Biochemist: The target is a DUF2187 domain-containing protein from Exiguobacterium: MTVKTTIQSRREAVKLLQSEHVLYIRIHNGQTGMIKSTVDGIIVAIPNEQTDKVDFRKLEDVEAFEAFYDLTLSKPGTLYYNAPS

The starting binder is a nanobody: DVQLVESGGGLVQPGGSLRLSCAASGFTFSSYSMGWFRQAPGKEREFIGAISSKGGYTYYAVSEKGRFTISRDNSKNTLYLQMNSLRPEDTAVYYCAAGRNWPFAMEDEEFVDYWGQGTLVTVSS

Computed backbone of the complex, before any changes:
């Protein structure tokens, strides 16, 4: 069983990714994006409802993720993960 | 009243093919991502893959080896799983699932809203 848990800061997001958690992005139209750490970098997946496709971006390292976070994800309530209950 | 009813399961020989169907009712099928899971005896249920509400994006589990194809027909409210080159280890109960998030999220069962009852596939000589 897991519980949706809001991510409150950039530092928390980085720690969760380094612990191999999947992070989810609340998008304004109700869709969900995804961020996942892989051996090749950090993958960001953003659905595009107009095209019925997913836009993928690869962030090379944690520094790139932190920049992306500051530009795109810093609004409260944007990120969450499914924590063990 | 939401129902997901799987069909097409049965006994098939190794190397064979089988097409499963999932008939949906009681909700707006074209607004949901749809997915397939399976559970082999003594194992945890595993995600096979999922398809977006309009059918434009299909996501398969990393462990999937490309023998399975997911499709949907929104005019018939039906989800399909085409299974080819079947092996004894594919023996499992296969479940249809529906969720309102994108297919990649359905690997986490917290994103599944509705489950079917399952259909048994047995691959044996």
């Amino acid at each position: 069983m897991t519980v949706k848990t809001t991510i409150q800061s950039r530092r928390e997001a980085v720690k969760l990714l380094q612990s191999e958690h999947v992070l989810y992005i609340r998008i304004h139209n109700g869709q969900t994006g995804m961020i996942k750490s892989t051996v090749d970098g950090i993958i960001v997946a953003i659905p595009n409802e107009q095209t019925d496709k997913v836009d993928f971006r690869k962030l090379e390292d944690v520094e790139a993720f932190e920049a992306f976070y500051d530009l795109t994800l810093s609004k409260p309530g944007t990120l969450y993960y499914n924590a063990p209950s | 009243d939401v129902q997901l009813v799987e069909s097409g399961g049965g006994l098939v020989q190794p190397g064979g093919s089988l097409r499963l169907s999932c008939a949906a009712s009681g909700f707006t099928f074209s607004s949901y991502s749809m997915g397939w899971f399976r559970q082999a005896p003594g194992k945890e249920r595993e995600f096979i893959g999922a398809i977006s509400s309009k059918g434009g994006y299909t996501y398969y589990a990393v462990s999937e080896k490309g023998r399975f194809t997911i499709s949907r027909d929104n005019s018939k409210n039906t989800l399909y799983l085409q299974m080819n080159s079947l092996r004894p280890e594919d023996t499992a109960v296969y479940y249809c699932a529906a969720g309102r998030n994108w297919p990649f999220a359905m690997e986490d069962e917290e994103f599944v809203d509705y489950w079917g009852q399952g259909t048994l596939v047995t691959v044996s000589s």

Where do they meet?

Structural biologist: All structures and binding effects here are predictions from modelled interfaces, not measurements. Numbering runs sequentially along each chain, without an antibody scheme. The binder's CDR2 loop hydrogen-bonds to target Asp52. In CDR3, Asn101 hydrogen-bonds to target Thr32, while Trp102 and Phe104 cover a patch that includes target Met34, Ala45, Pro47 and Val54. Each step edits the parent sequence, meaning the best design so far.

Biochemist: What does A105E+D108N do?

Structural biologist: Predicted affinity falls. Neither original CDR3 residue contacts the target steadily, and the variant cannot be placed reliably, so contacts don't explain the drop.

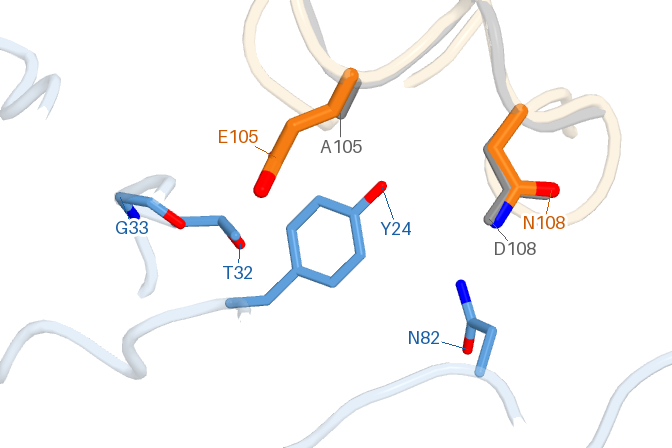
A105E+D108N overlaid on the parent pose, with old side chains gray, new ones orange, and target Tyr24, Thr32 and Asn82 blue. Here and below, any dashes link polar atoms that lie close in one sampled model; the description keeps to bonds found in a majority of the models.

Biochemist: And D108S alone?

Structural biologist: Predicted affinity decreases, and the pose is uncertain. Simply removing the charge from binder position 108 apparently doesn't help.

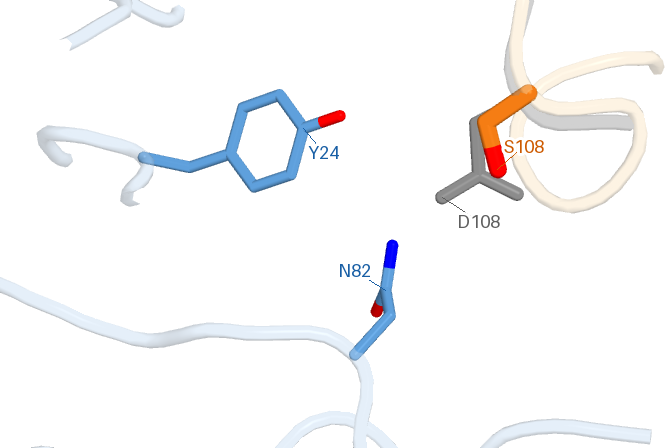
D108S overlaid on the parent pose, with target Tyr24 and Asn82.

Biochemist: What about D108Q?

Structural biologist: Predicted affinity rises sharply, and this becomes the parent sequence. Where aspartate had no steady partner, binder Gln108 rests against target Asn82 and hydrogen-bonds to it. Binder Glu107 also gains a hydrogen bond to target Tyr24. Glutamine is longer than aspartate, asparagine or serine, so reach may be what matters.

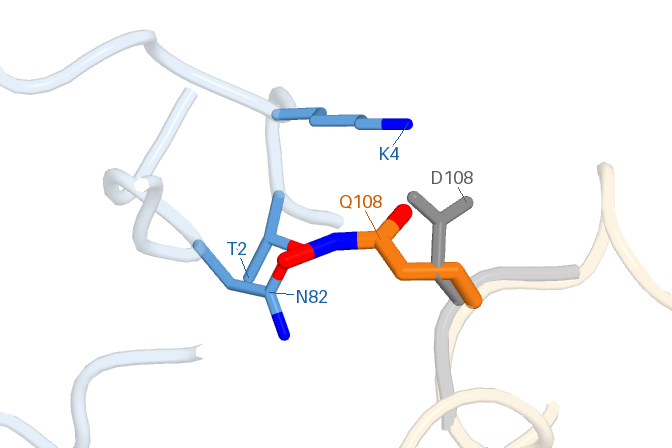
D108Q, with the old binder overlaid on the new pose, beside target Thr2, Lys4 and Asn82.

Biochemist: How does K54R+Y57Q fare in CDR2?

Structural biologist: Predicted affinity falls steeply. In the parent, binder Lys54 lies against target Asp52 and makes a backbone hydrogen bond to it, while binder Tyr57 covers target Val54 and Phe56. The variant has no dependable pose. Losing the aromatic ring could be costly, but the edits aren't separated.

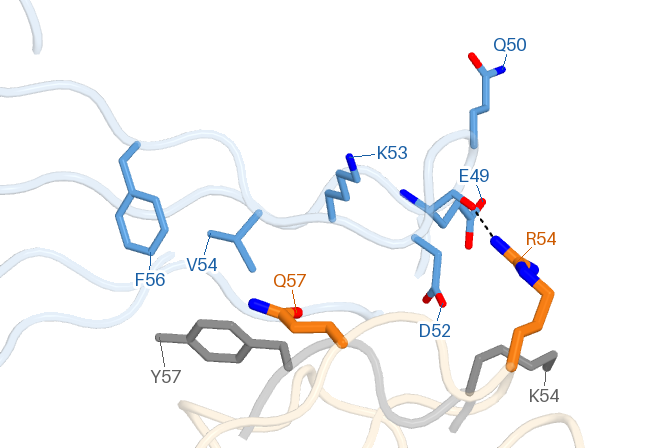
K54R+Y57Q with target Asp52, Val54 and Phe56.

Biochemist: And S53R+A105E?

Structural biologist: There is a large decrease in predicted affinity. Binder Ser53 in CDR2 only grazes target Asp52, and binder Ala105 sits against target Thr32 in this parent. The new side chains can't be located with confidence. Both steps containing A105E lose ground, though neither isolates it.

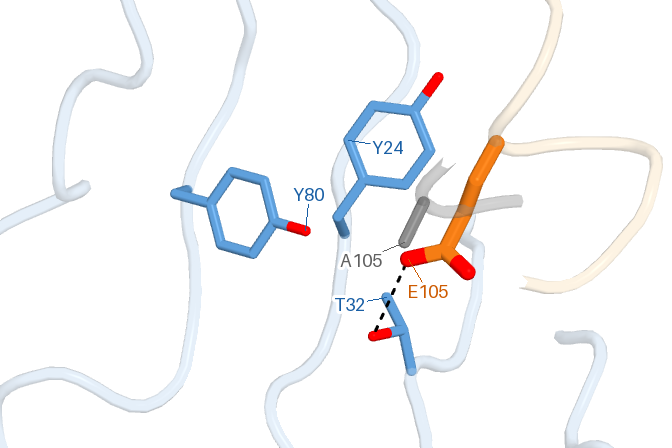
A105E with target Tyr24, Thr32 and Tyr80.

Biochemist: What happens with F111Y in CDR3?

Structural biologist: Predicted affinity falls a long way. Binder Phe111 merely brushes target Lys4 and Tyr80, and the variant's placement is unclear. Such light contacts don't explain why one added hydroxyl costs so much.

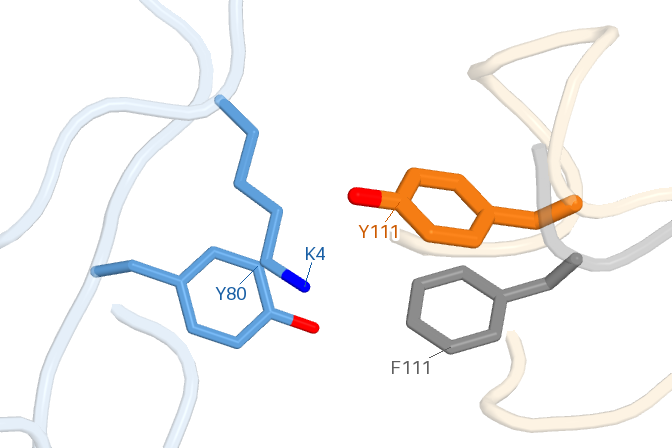
F111Y overlaid on the parent pose, with target Lys4 and Tyr80.

Biochemist: How about A105S?

Structural biologist: Predicted affinity decreases greatly, leaving no trustworthy pose. The methyl group of binder Ala105 meets target Thr32. I infer that this spot prefers something small and nonpolar, which also fits both glutamate variants.

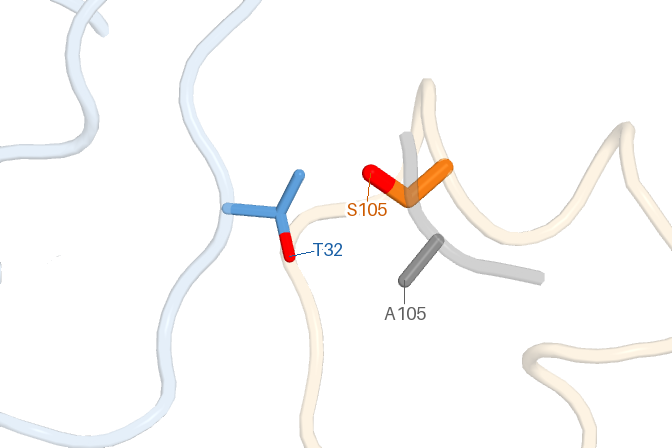
A105S with target Thr32.

Biochemist: What comes of G56K+F104E?

Structural biologist: A steep fall in predicted affinity. Binder Gly56 makes a backbone hydrogen bond to target Asp52, and binder Phe104 nestles among target Tyr24, Thr32, Gly33, Met34, Ala45, Pro47 and Val54. The variant's contacts are unresolved. Burying a carboxylate in that largely nonpolar patch is probably unfavorable, and lysine might distort the CDR2 turn, so either edit could be responsible.

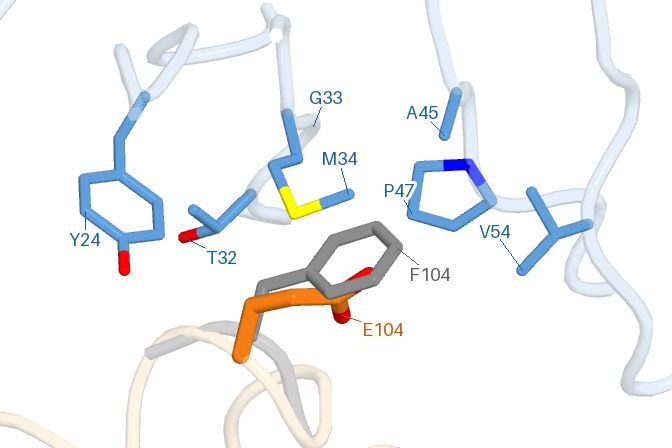
F104E overlaid on the parent pose, with target Tyr24, Met34, Ala45, Pro47 and Val54.

Biochemist: And R100Y in CDR3?

Structural biologist: Predicted affinity decreases sharply. Binder Arg100 has only a glancing contact with target Gln31, and the tyrosine variant can't be positioned reliably, so the contacts leave this unexplained.

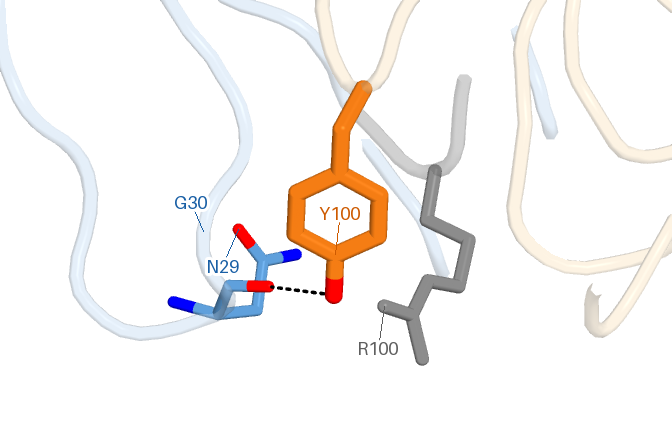
R100Y with target Asn29 and Gly30.

Biochemist: What does Y57R give?

Structural biologist: Predicted affinity falls heavily, with no clear pose. Binder Tyr57 offers a flat ring to target Val54 and Phe56. Arginine, like glutamine earlier, is flexible and polar, and probably a poor substitute against those hydrophobic side chains.

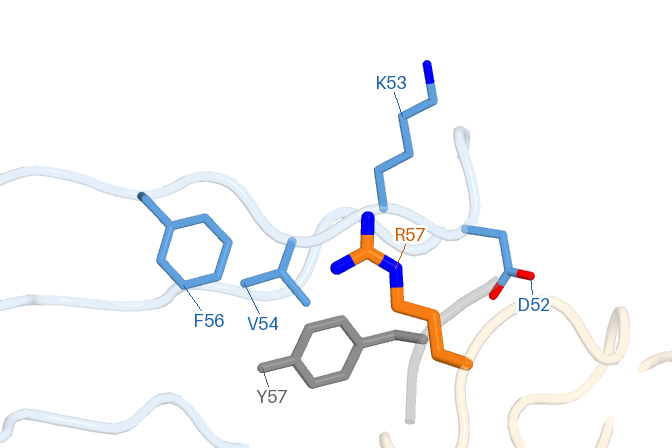
Y57R with target Val54 and Phe56.

Biochemist: How does S52H+E107L compare?

Structural biologist: It brings a large decrease in predicted affinity. Both original residues make hydrogen bonds, binder Ser52 to target Asp52 and binder Glu107 to target Tyr24. Histidine may crowd the first site, and leucine's side chain cannot hydrogen-bond. With paired edits and an uncertain pose, I can't divide the blame.

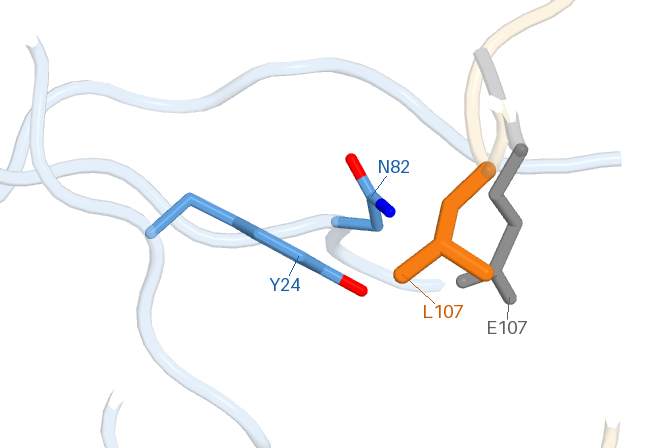
E107L overlaid on the parent pose, with target Tyr24 and Asn82.

Biochemist: What about W102F?

Structural biologist: Predicted affinity falls sharply. Binder Trp102 spans target Pro47, Asp52, Lys53 and Val54, and makes a backbone hydrogen bond to target Gln31. The variant isn't confidently placed, but phenylalanine's single ring plausibly covers too little of that surface.

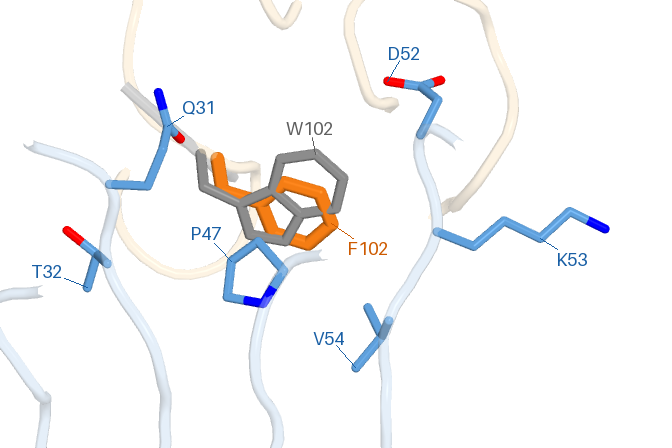
W102F with target Gln31, Pro47, Asp52, Lys53 and Val54.

Biochemist: And E110R?

Structural biologist: Predicted affinity decreases steeply. Binder Glu110 in CDR3 forms a salt bridge with target Lys4. No reliable pose emerges for arginine, but reversing the charge would likely turn that attraction into repulsion.

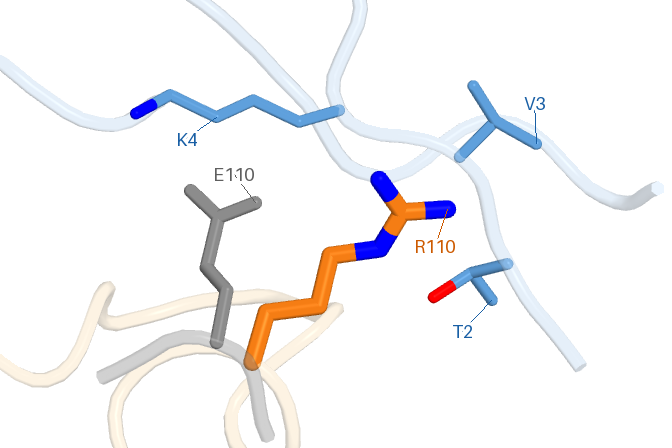
E110R overlaid on the parent pose, with target Thr2, Val3 and Lys4.

Biochemist: What happens with S53R+F111E?

Structural biologist: Predicted affinity increases, and both edits join D108Q in the parent sequence. Binder Glu111 forms a salt bridge with target Lys4, which phenylalanine only brushed. Binder Arg53 skims target Asp52, as serine did, and also target Glu49. Binder Gln108 adds a hydrogen bond to target Thr2 and leans on target Lys4, while binder Glu107 loses its bond to target Tyr24. The salt bridge is a plausible reason for the gain, although neither edit is tested alone.

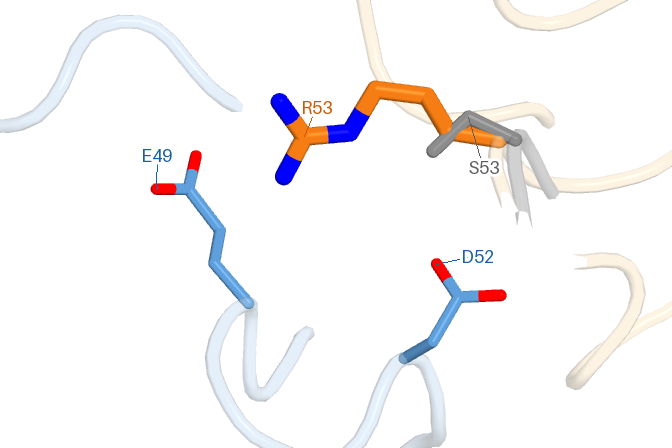
S53R with target Glu49 and Asp52.

Biochemist: How does N101H+W102F do on this parent?

Structural biologist: Predicted affinity falls greatly, and the binding geometry becomes uncertain. Binder Asn101 hydrogen-bonds to both the backbone and side chain of target Thr32, an arrangement histidine may not reproduce. Binder Trp102 still covers target Pro47 and its neighbors. Since W102F alone was already costly, the effect of N101H is unknown.

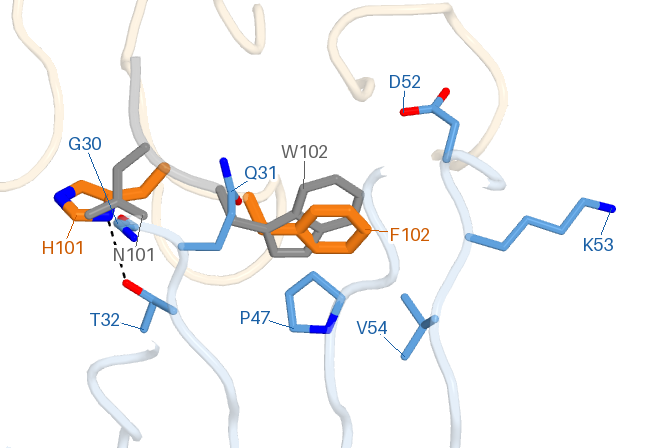
N101H+W102F with target Gln31, Thr32, Pro47 and Val54.

Biochemist: And F104I?

Structural biologist: Predicted affinity decreases by a wide margin. Binder Phe104 fills the patch around target Met34, Ala45 and Pro47, and the isoleucine variant finds no convincing pose. Hydrophobicity alone seems insufficient, perhaps because a shorter, branched side chain can't match the ring's shape.

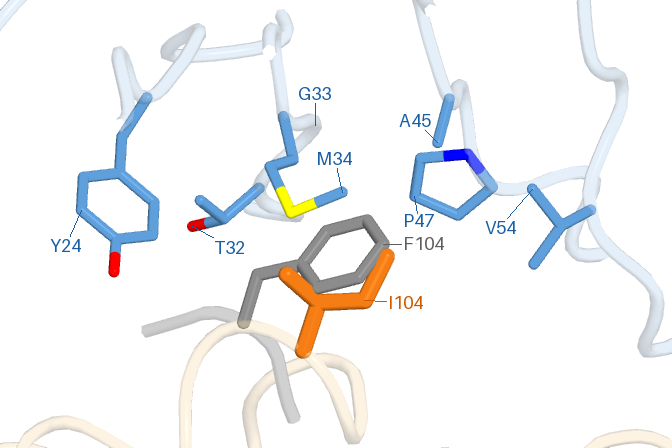
F104I with target Tyr24, Met34, Ala45, Pro47 and Val54.

Biochemist: What does R100K do?

Structural biologist: Predicted affinity is essentially unchanged, so the parent sequence keeps arginine. Binder Lys100 grazes target Gln31 just as Arg100 does. Given the tyrosine result, positive charge or flexibility may matter here, for reasons the target contacts don't reveal.

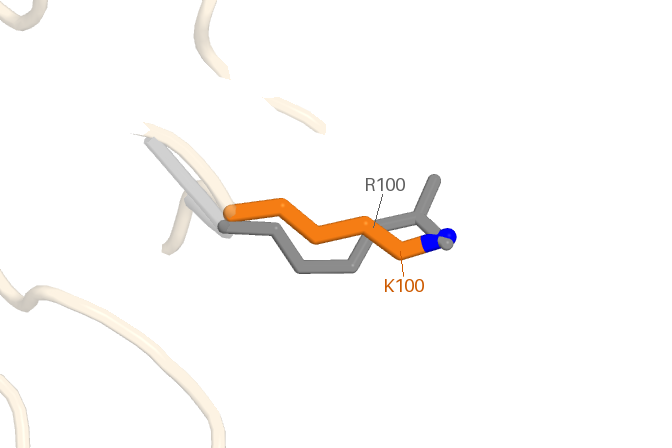
R100K, with no target residue close enough to be drawn.

Biochemist: Which design comes out best overall?

Structural biologist: The one carrying S53R+D108Q+F111E: DVQLVESGGGLVQPGGSLRLSCAASGFTFSSYSMGWFRQAPGKEREFIGAISRKGGYTYYAVSEKGRFTISRDNSKNTLYLQMNSLRPEDTAVYYCAAGRNWPFAMEQEEEVDYWGQGTLVTVSS

Its predicted affinity rises far above that of the start, and its modelled interface is moderately confident.

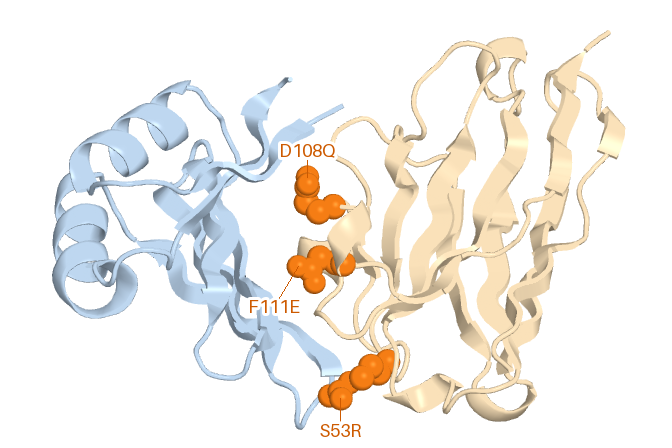
The whole final complex, with the target pale blue, the binder pale orange and the S53R+D108Q+F111E side chains as orange spheres.

Biochemist: So what does this target want from a binder?

Structural biologist: The predictions favor aromatic side chains over the surface around target Met34, Pro47 and Val54, specifically binder Tyr57, Trp102 and Phe104. Beside them, binder Asn101 and a small, nonpolar Ala105 meet target Thr32, while binder Ser52 and the backbone of positions 54 to 56 hydrogen-bond to target Asp52. Further along CDR3, they favor glutamine at 108, long enough to reach target Thr2 and Asn82, and glutamates at 110 and 111 to pair with target Lys4. Binder position 100 accepts arginine or lysine.

They disfavor shrinking those three aromatics or making them charged, and they argue against polar side chains at binder position 105, short ones at 108, positive charge at 110, and tyrosine at 100 or 111.